Review of a helical minibinder against an acyl-CoA dehydrogenase family protein

The binder covers a mostly helical surface formed by the early and late stretches of its target, an acyl-CoA dehydrogenase family protein from Gammaproteobacteria (possibly one domain of it). Small and nonpolar side chains make up much of this surface, with polar and charged groups alongside. All structures and outcomes described here are computed predictions, and none comes from an experiment.

Target sequence: ISAVSVGAAERMLDDALRYAVERKQFGQPIASFQLIQAMLADSKAEIYAAKCMVLDAARRRDQGENISTEASCSKMFATEMCGRVADRCVQIH

Starting binder, 88 residues: SKEAERRAQERRKLIGEAHALKGFLRKLKRSARQYKRDLRRAKRLRKRAGGKEREDLDQEVRSLKRKIRATKRFIRIVRAAREIAASA

The predicted pose of the binder on its target:
Amino acid sequence: ISAVSVGAAERMLDDALRYAVERKQFGQPIASFQLIQAMLADSKAEIYAAKCMVLDAARRRDQGENISTEASCSKMFATEMCGRVADRCVQIH
Amino acid sequence: SKEAERRAQERRKLIGEAHALKGFLRKLKRSARQYKRDLRRAKRLRKRAGGKEREDLDQEVRSLKRKIRATKRFIRIVRAAREIAASA
Repeated sequence: ISAVSVGAAERMLDDALRYAVERKQFGQPIASFQLIQAMLADSKAEIYAAKCMVLDAARRRDQGENISTEASCSKMFATEMCGRVADRCVQIH
Repeated sequence: SKEAERRAQERRKLIGEAHALKGFLRKLKRSARQYKRDLRRAKRLRKRAGGKEREDLDQEVRSLKRKIRATKRFIRIVRAAREIAASA
């Protein structure tokens, strides 16, 4: 399921976060700057949303619902989100 | 039988995800090539620069090297994810 794309995005975000807390500019970690914080927060929020979509689809399927639409939405969102997370994470470096 | 249908549907979704990740992988590779071109240009300009301009180009070269390394790591991450999805 879409967990593969979520996992990839999580690993890329972890990579960028480690860099952001280690790299210093102007005497402080770059994680303390609002632009960097915004990119990290946007990425975390979208990963969380994708996880929620996956869990919701799984719950509905367990309840016997047809989840064809929910699964398609989750897949599309997670793969597109993965691209956005990657772009932000490279920019942070 | 319902379980068998669920498993078949999940396999089709994973194959579709692998195809989407292949497109994304190509995009990352294009970005890496662009960064490498930018790096070569920055190095060429630095060779002829002096003073503050050279210092600024030094910073750009270091930044591009970091971005190239990060993009390569991300390519490995996405490739692995694609292969997991494709093996379903």

Each variant changes the binder and is compared with the template, meaning the best design so far, initially the starting binder.

1. R6Y and E17Q are combined. Binder Arg6 hydrogen-bonds to the backbone of target Arg61, while binder Glu17 rests against target Ser2 and Val4 and hydrogen-bonds to the backbone and side chain of Ser5. The variant ranks far worse. It has no reliable placement on the target, and the two effects cannot be separated.

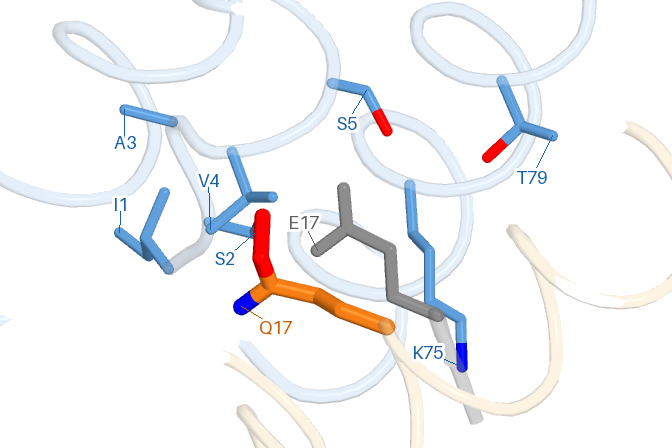
E17Q near target Ser2, Val4 and Ser5, with the old side chain gray, the new one orange and target residues blue. In every panel, a dashed line is a polar contact in that particular model; some don't hold up in repeat predictions, and the text doesn't count them.

2. E17A alone trims the glutamate that bonds to target Ser5 down to a methyl group. This is expected to reduce affinity greatly. The new contacts are uncertain, but alanine's side chain cannot accept hydrogen bonds, which likely explains the loss.

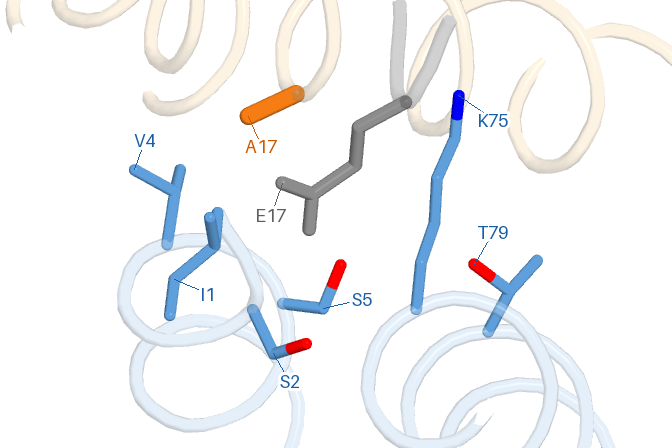
E17A beside target Ser2, Val4 and Ser5.

3. E17D keeps the carboxylate facing target Ser5 but shortens its reach by one carbon. The variant ranks worse, with no dependable binding geometry. The drop is milder than with alanine, suggesting that charge helps but length also matters.

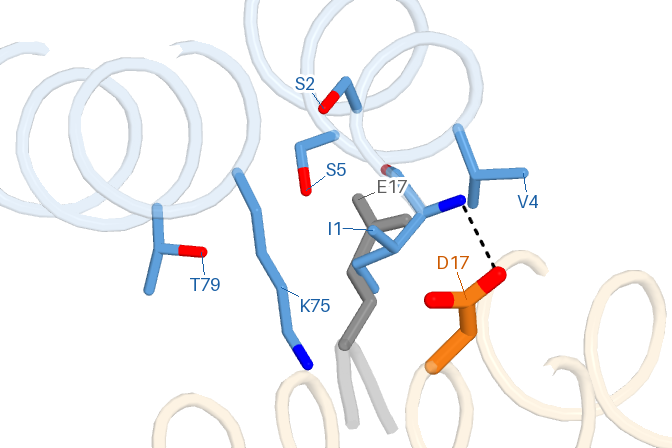
E17D with target Val4 and Ser5.

4. A70S adds a hydroxyl to the binder alanine lying against target His93. By the score, the result is far inferior. No trustworthy complex emerges; the hydroxyl may shed water without finding a hydrogen-bond partner.

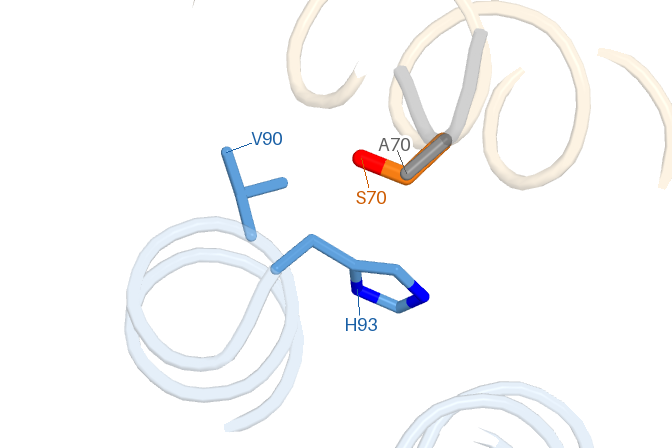
A70S near target Val90 and His93.

5. E10R comes with A70G. Binder Glu10 touches target Ile1 and forms a salt bridge with Arg61, and binder Ala70 meets target His93. The pair ranks far worse, and its position is unresolved. Charge repulsion could contribute, as could glycine's tendency to loosen a helix.

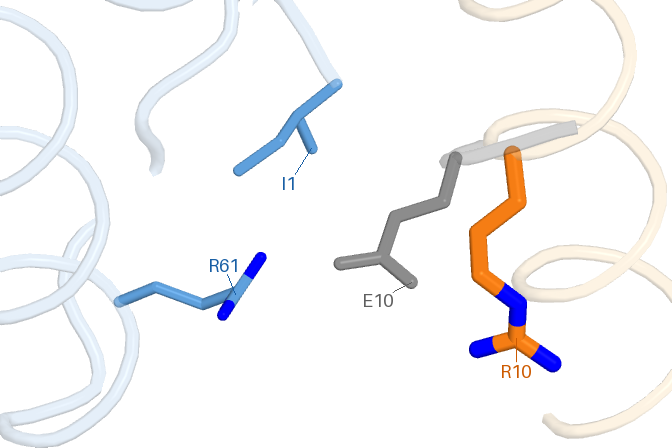
E10R near target Ile1 and Arg61, overlaid on the template's pose.

6. E17S substitutes a short hydroxyl side chain for the carboxylate bonded to target Ser5. A large reduction in affinity is expected. The contacts cannot be assigned, but serine probably falls short of the groups that glutamate reaches.

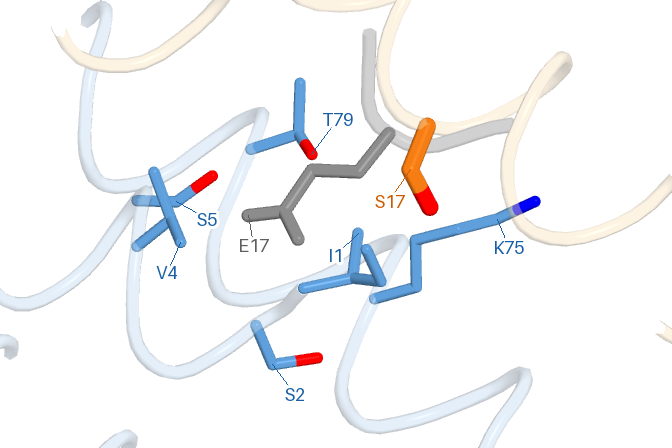
E17S beside target Ser2, Val4 and Ser5.

7. E17Q is paired with L21M. Binder Glu17 bonds to target Ser5, while binder Leu21 only grazes target Val4 and Ser5. This variant is far inferior by the score and lacks a settled orientation. Losing the charge at position 17 is a plausible cause, though methionine may share responsibility.

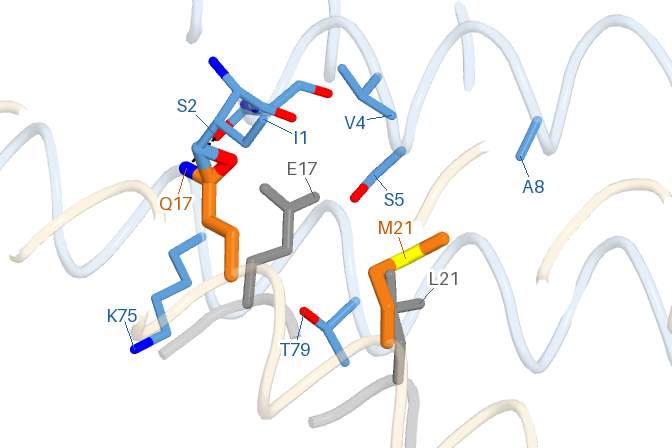
E17Q and L21M with target Val4, Ser5, Ala8 and Thr79.

8. E17R reverses the charge facing target Ser5, and K67T shortens the lysine resting on target Val90. Together they rank far worse. The predicted arrangement is unreliable; arginine cannot replace a hydrogen-bond acceptor and threonine suits helices poorly, so either could hurt.

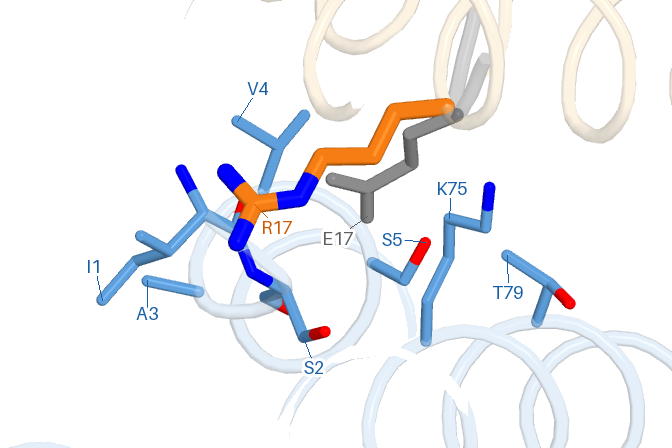
E17R near target Ser2 and Ser5, superimposed on the template's pose.

9. K67M accompanies F74S. Binder Lys67 touches target Val90, and binder Phe74 sits among target Met12, Asp15, Cys89 and Val90. The changes are expected to reduce affinity sharply. No clear interface is predicted, and removal of the ring is a likely contributor, although it is not isolated here.

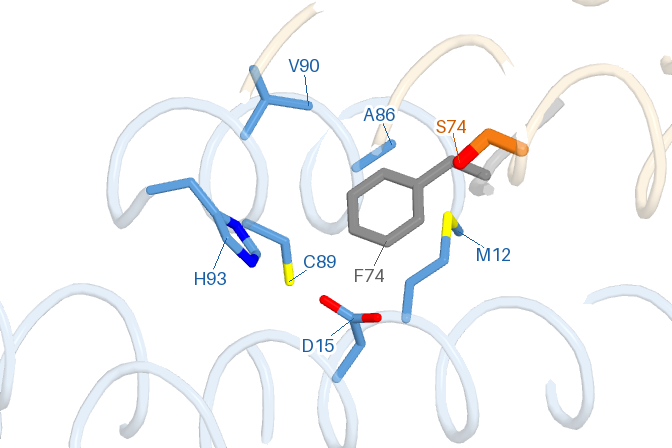
F74S among target Met12, Asp15, Cys89 and Val90, placed in the template's pose.

10. E10I puts a branched hydrocarbon where glutamate contacts target Ile1 and Arg61. The variant is inferior by the score. Its placement is doubtful, but isoleucine cannot form the salt bridge, which probably accounts for the decline.

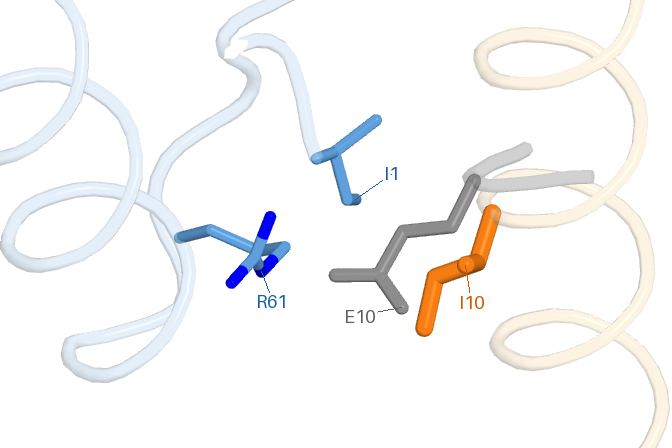
E10I beside target Ile1 and Arg61.

11. E17S is combined with S87A. Binder Glu17 bonds to target Ser5, whereas binder Ser87 has no consistent target partner. The variant ranks worse, without a credible binding mode. The penalty is smaller than for E17S alone, a difference the contacts do not explain.

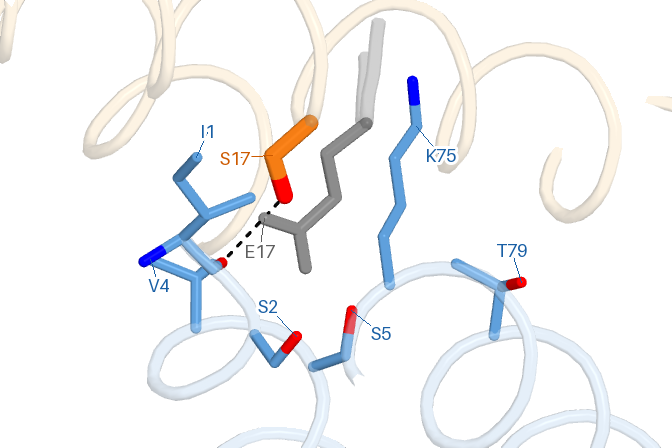
E17S with target Ser2, Val4 and Ser5.

12. K67I replaces the flexible lysine lying along target Val90. It is expected to reduce affinity substantially. Although the geometry is undetermined, branching close to the backbone may fit less well than lysine's slender chain, or the charge may matter.

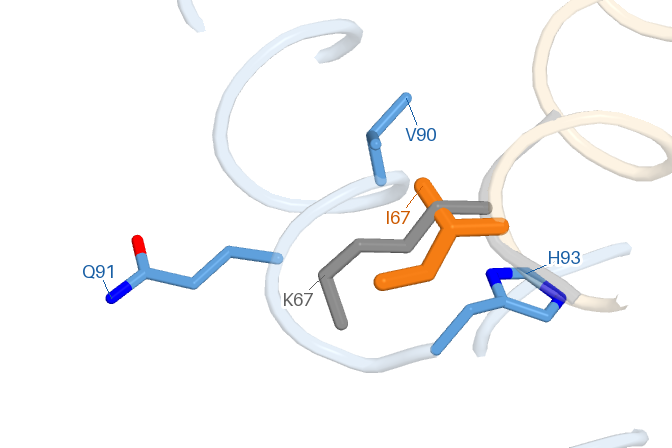
K67I near target Val90, Gln91 and His93, overlaid on the template's pose.

13. A70L enlarges the alanine touching target His93. The variant ranks far worse and cannot be positioned with confidence. Taken with A70S, this suggests a tight spot suited to a small nonpolar group.

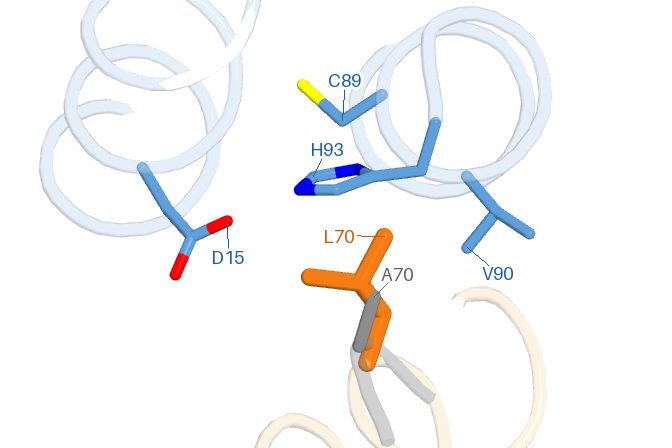
A70L near target Cys89, Val90 and His93, set in the template's pose.

14. R54L replaces an arginine in the binder's third helix that makes no lasting target contact. The ranking is essentially unchanged, and the starting binder remains the template. Leucine also lacks a steady partner, consistent with a position outside the interface.

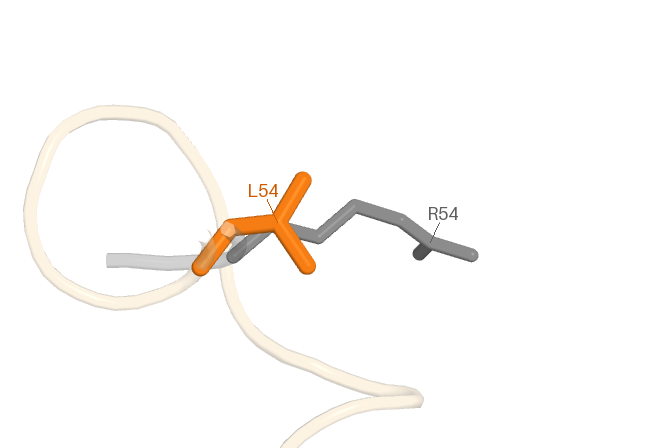
R54L, with no target residue close enough to draw.

15. F74R exchanges the ring among target Met12, Asp15, Cys89 and Val90 for a positive side chain. By the score it is far inferior. No reliable contacts emerge; any attraction to target Asp15 presumably fails to offset placing a charge among nonpolar neighbours.

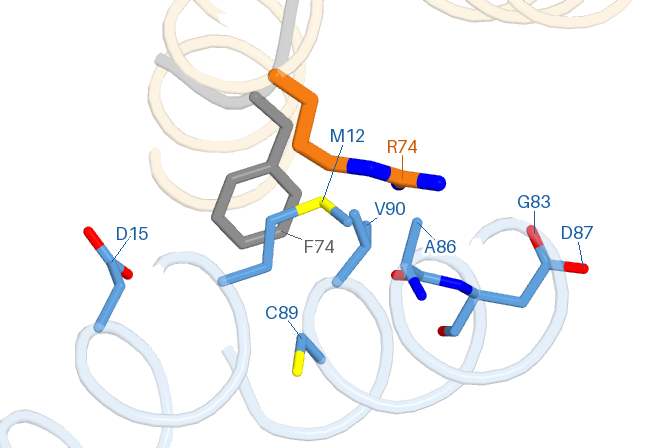
F74R among target Met12, Asp15, Cys89 and Val90, superimposed on the template's pose.

16. A20L enlarges the binder alanine that rests on target Thr79. The variant ranks far better and becomes the template. Leu20 keeps that contact, and binder Leu21 now meets Thr79 too. Binder Lys13 leaves target Ala71, and binder Arg6 is no longer near the similarly charged target Arg61. Fuller nonpolar coverage around Thr79 is the likely benefit, perhaps helped by less repulsion.

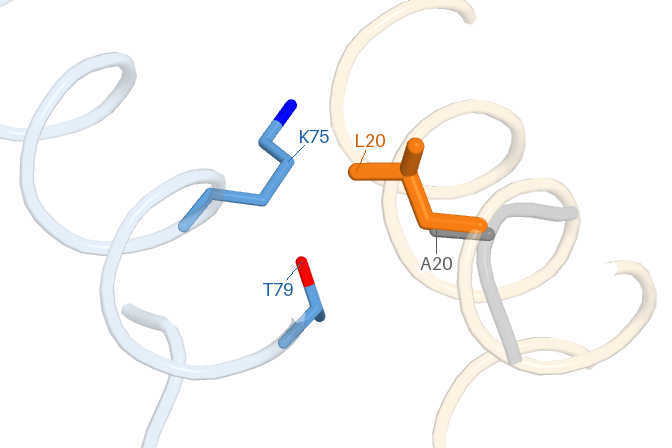
A20L beside target Lys75 and Thr79.

17. E17Q and I77Q are made on the Leu20 template. Here binder Glu17 touches target Ser2, Val4 and Lys75 and bonds to Ser5, while binder Ile77 lies against target Ala8 and Arg11. The pair is expected to reduce affinity greatly. With the complex uncertain, lost charge and lost nonpolar contact are both possible causes.

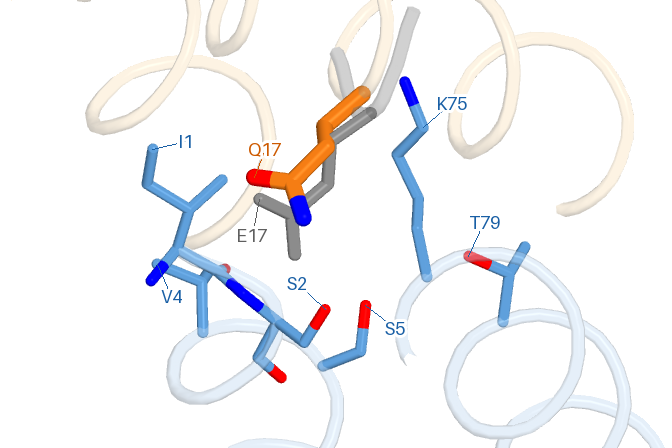
E17Q near target Ser2, Ser5 and Lys75.

18. L28I joins F74D. Binder Leu28 just brushes target Ala86, and binder Phe74 contacts target Met12, Asp15, Ala86, Cys89 and Val90. The variant ranks far worse, with no well-defined fit. Aspartate removes the ring and may repel target Asp15, though L28I could also contribute.

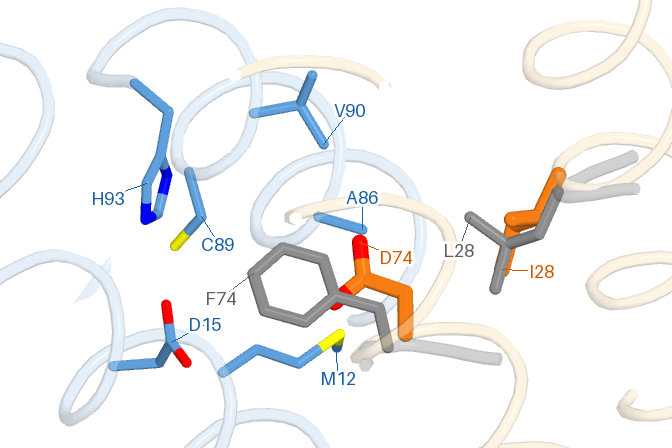
F74D and L28I near target Met12, Asp15 and Ala86, overlaid on the template's pose.

19. F24L and F74Y alter two binder rings. Phe24 covers target Cys82, Gly83 and Ala86, and Phe74 meets target Met12, Asp15, Ala86, Cys89 and Val90. The variant is far superior by the score, and both changes are kept. Leu24 and Tyr74 retain these contacts except those with Ala86, and Tyr74 adds a hydrogen bond to target Asp15. The backbone of binder Ile15 also gains a hydrogen bond to target Lys75. Tyrosine plausibly suits this mixed site by offering both a ring and a hydroxyl, but neither change is tested alone.

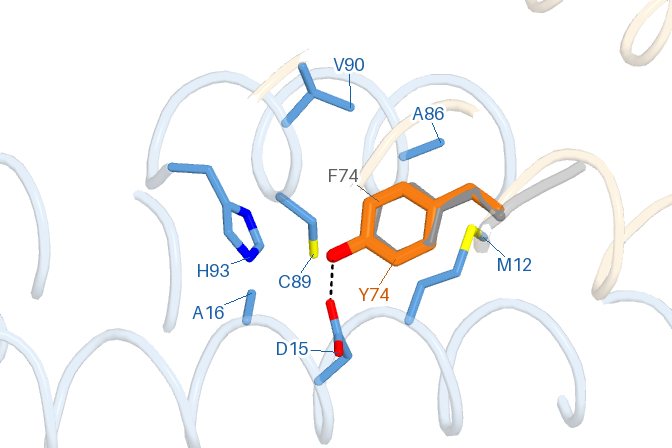
F74Y among target Met12, Asp15, Cys89 and Val90.

The best design overall carries A20L, F24L and F74Y and ranks far better than the start, with a confidently predicted interface.

Final binder: SKEAERRAQERRKLIGEAHLLKGLLRKLKRSARQYKRDLRRAKRLRKRAGGKEREDLDQEVRSLKRKIRATKRYIRIVRAAREIAASA

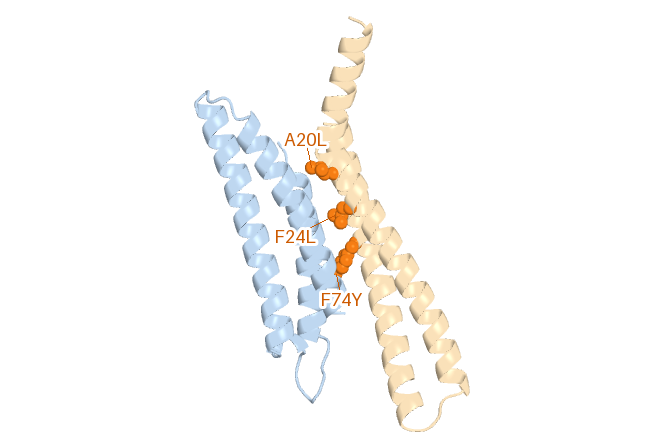
The whole final complex, with the target pale blue, the binder pale orange and side chains that differ from the start as orange spheres.

On the binder's second helix, the predictions favor glutamate at position 17, with the charge and reach to hydrogen-bond to target Ser5, and leucine at 20, covering target Lys75, Met76 and Thr79. They favor Leu24 over target Cys82 and Gly83 in combination with Tyr74 on the third helix, whose ring meets target Met12, Cys89 and Val90 while its hydroxyl reaches Asp15. Alanine is preferred at binder position 70 against target His93, and lysine at 67 along target Val90. Binder Glu10 is favored in the starting design, although it is absent from the final interface, and the case for a nonpolar Ile77 rests on its contacts and one paired change. The predictions argue against shortening or neutralizing Glu17, adding bulk or polarity at 70, placing isoleucine at 67, and trading the ring at 74 for a small or charged side chain.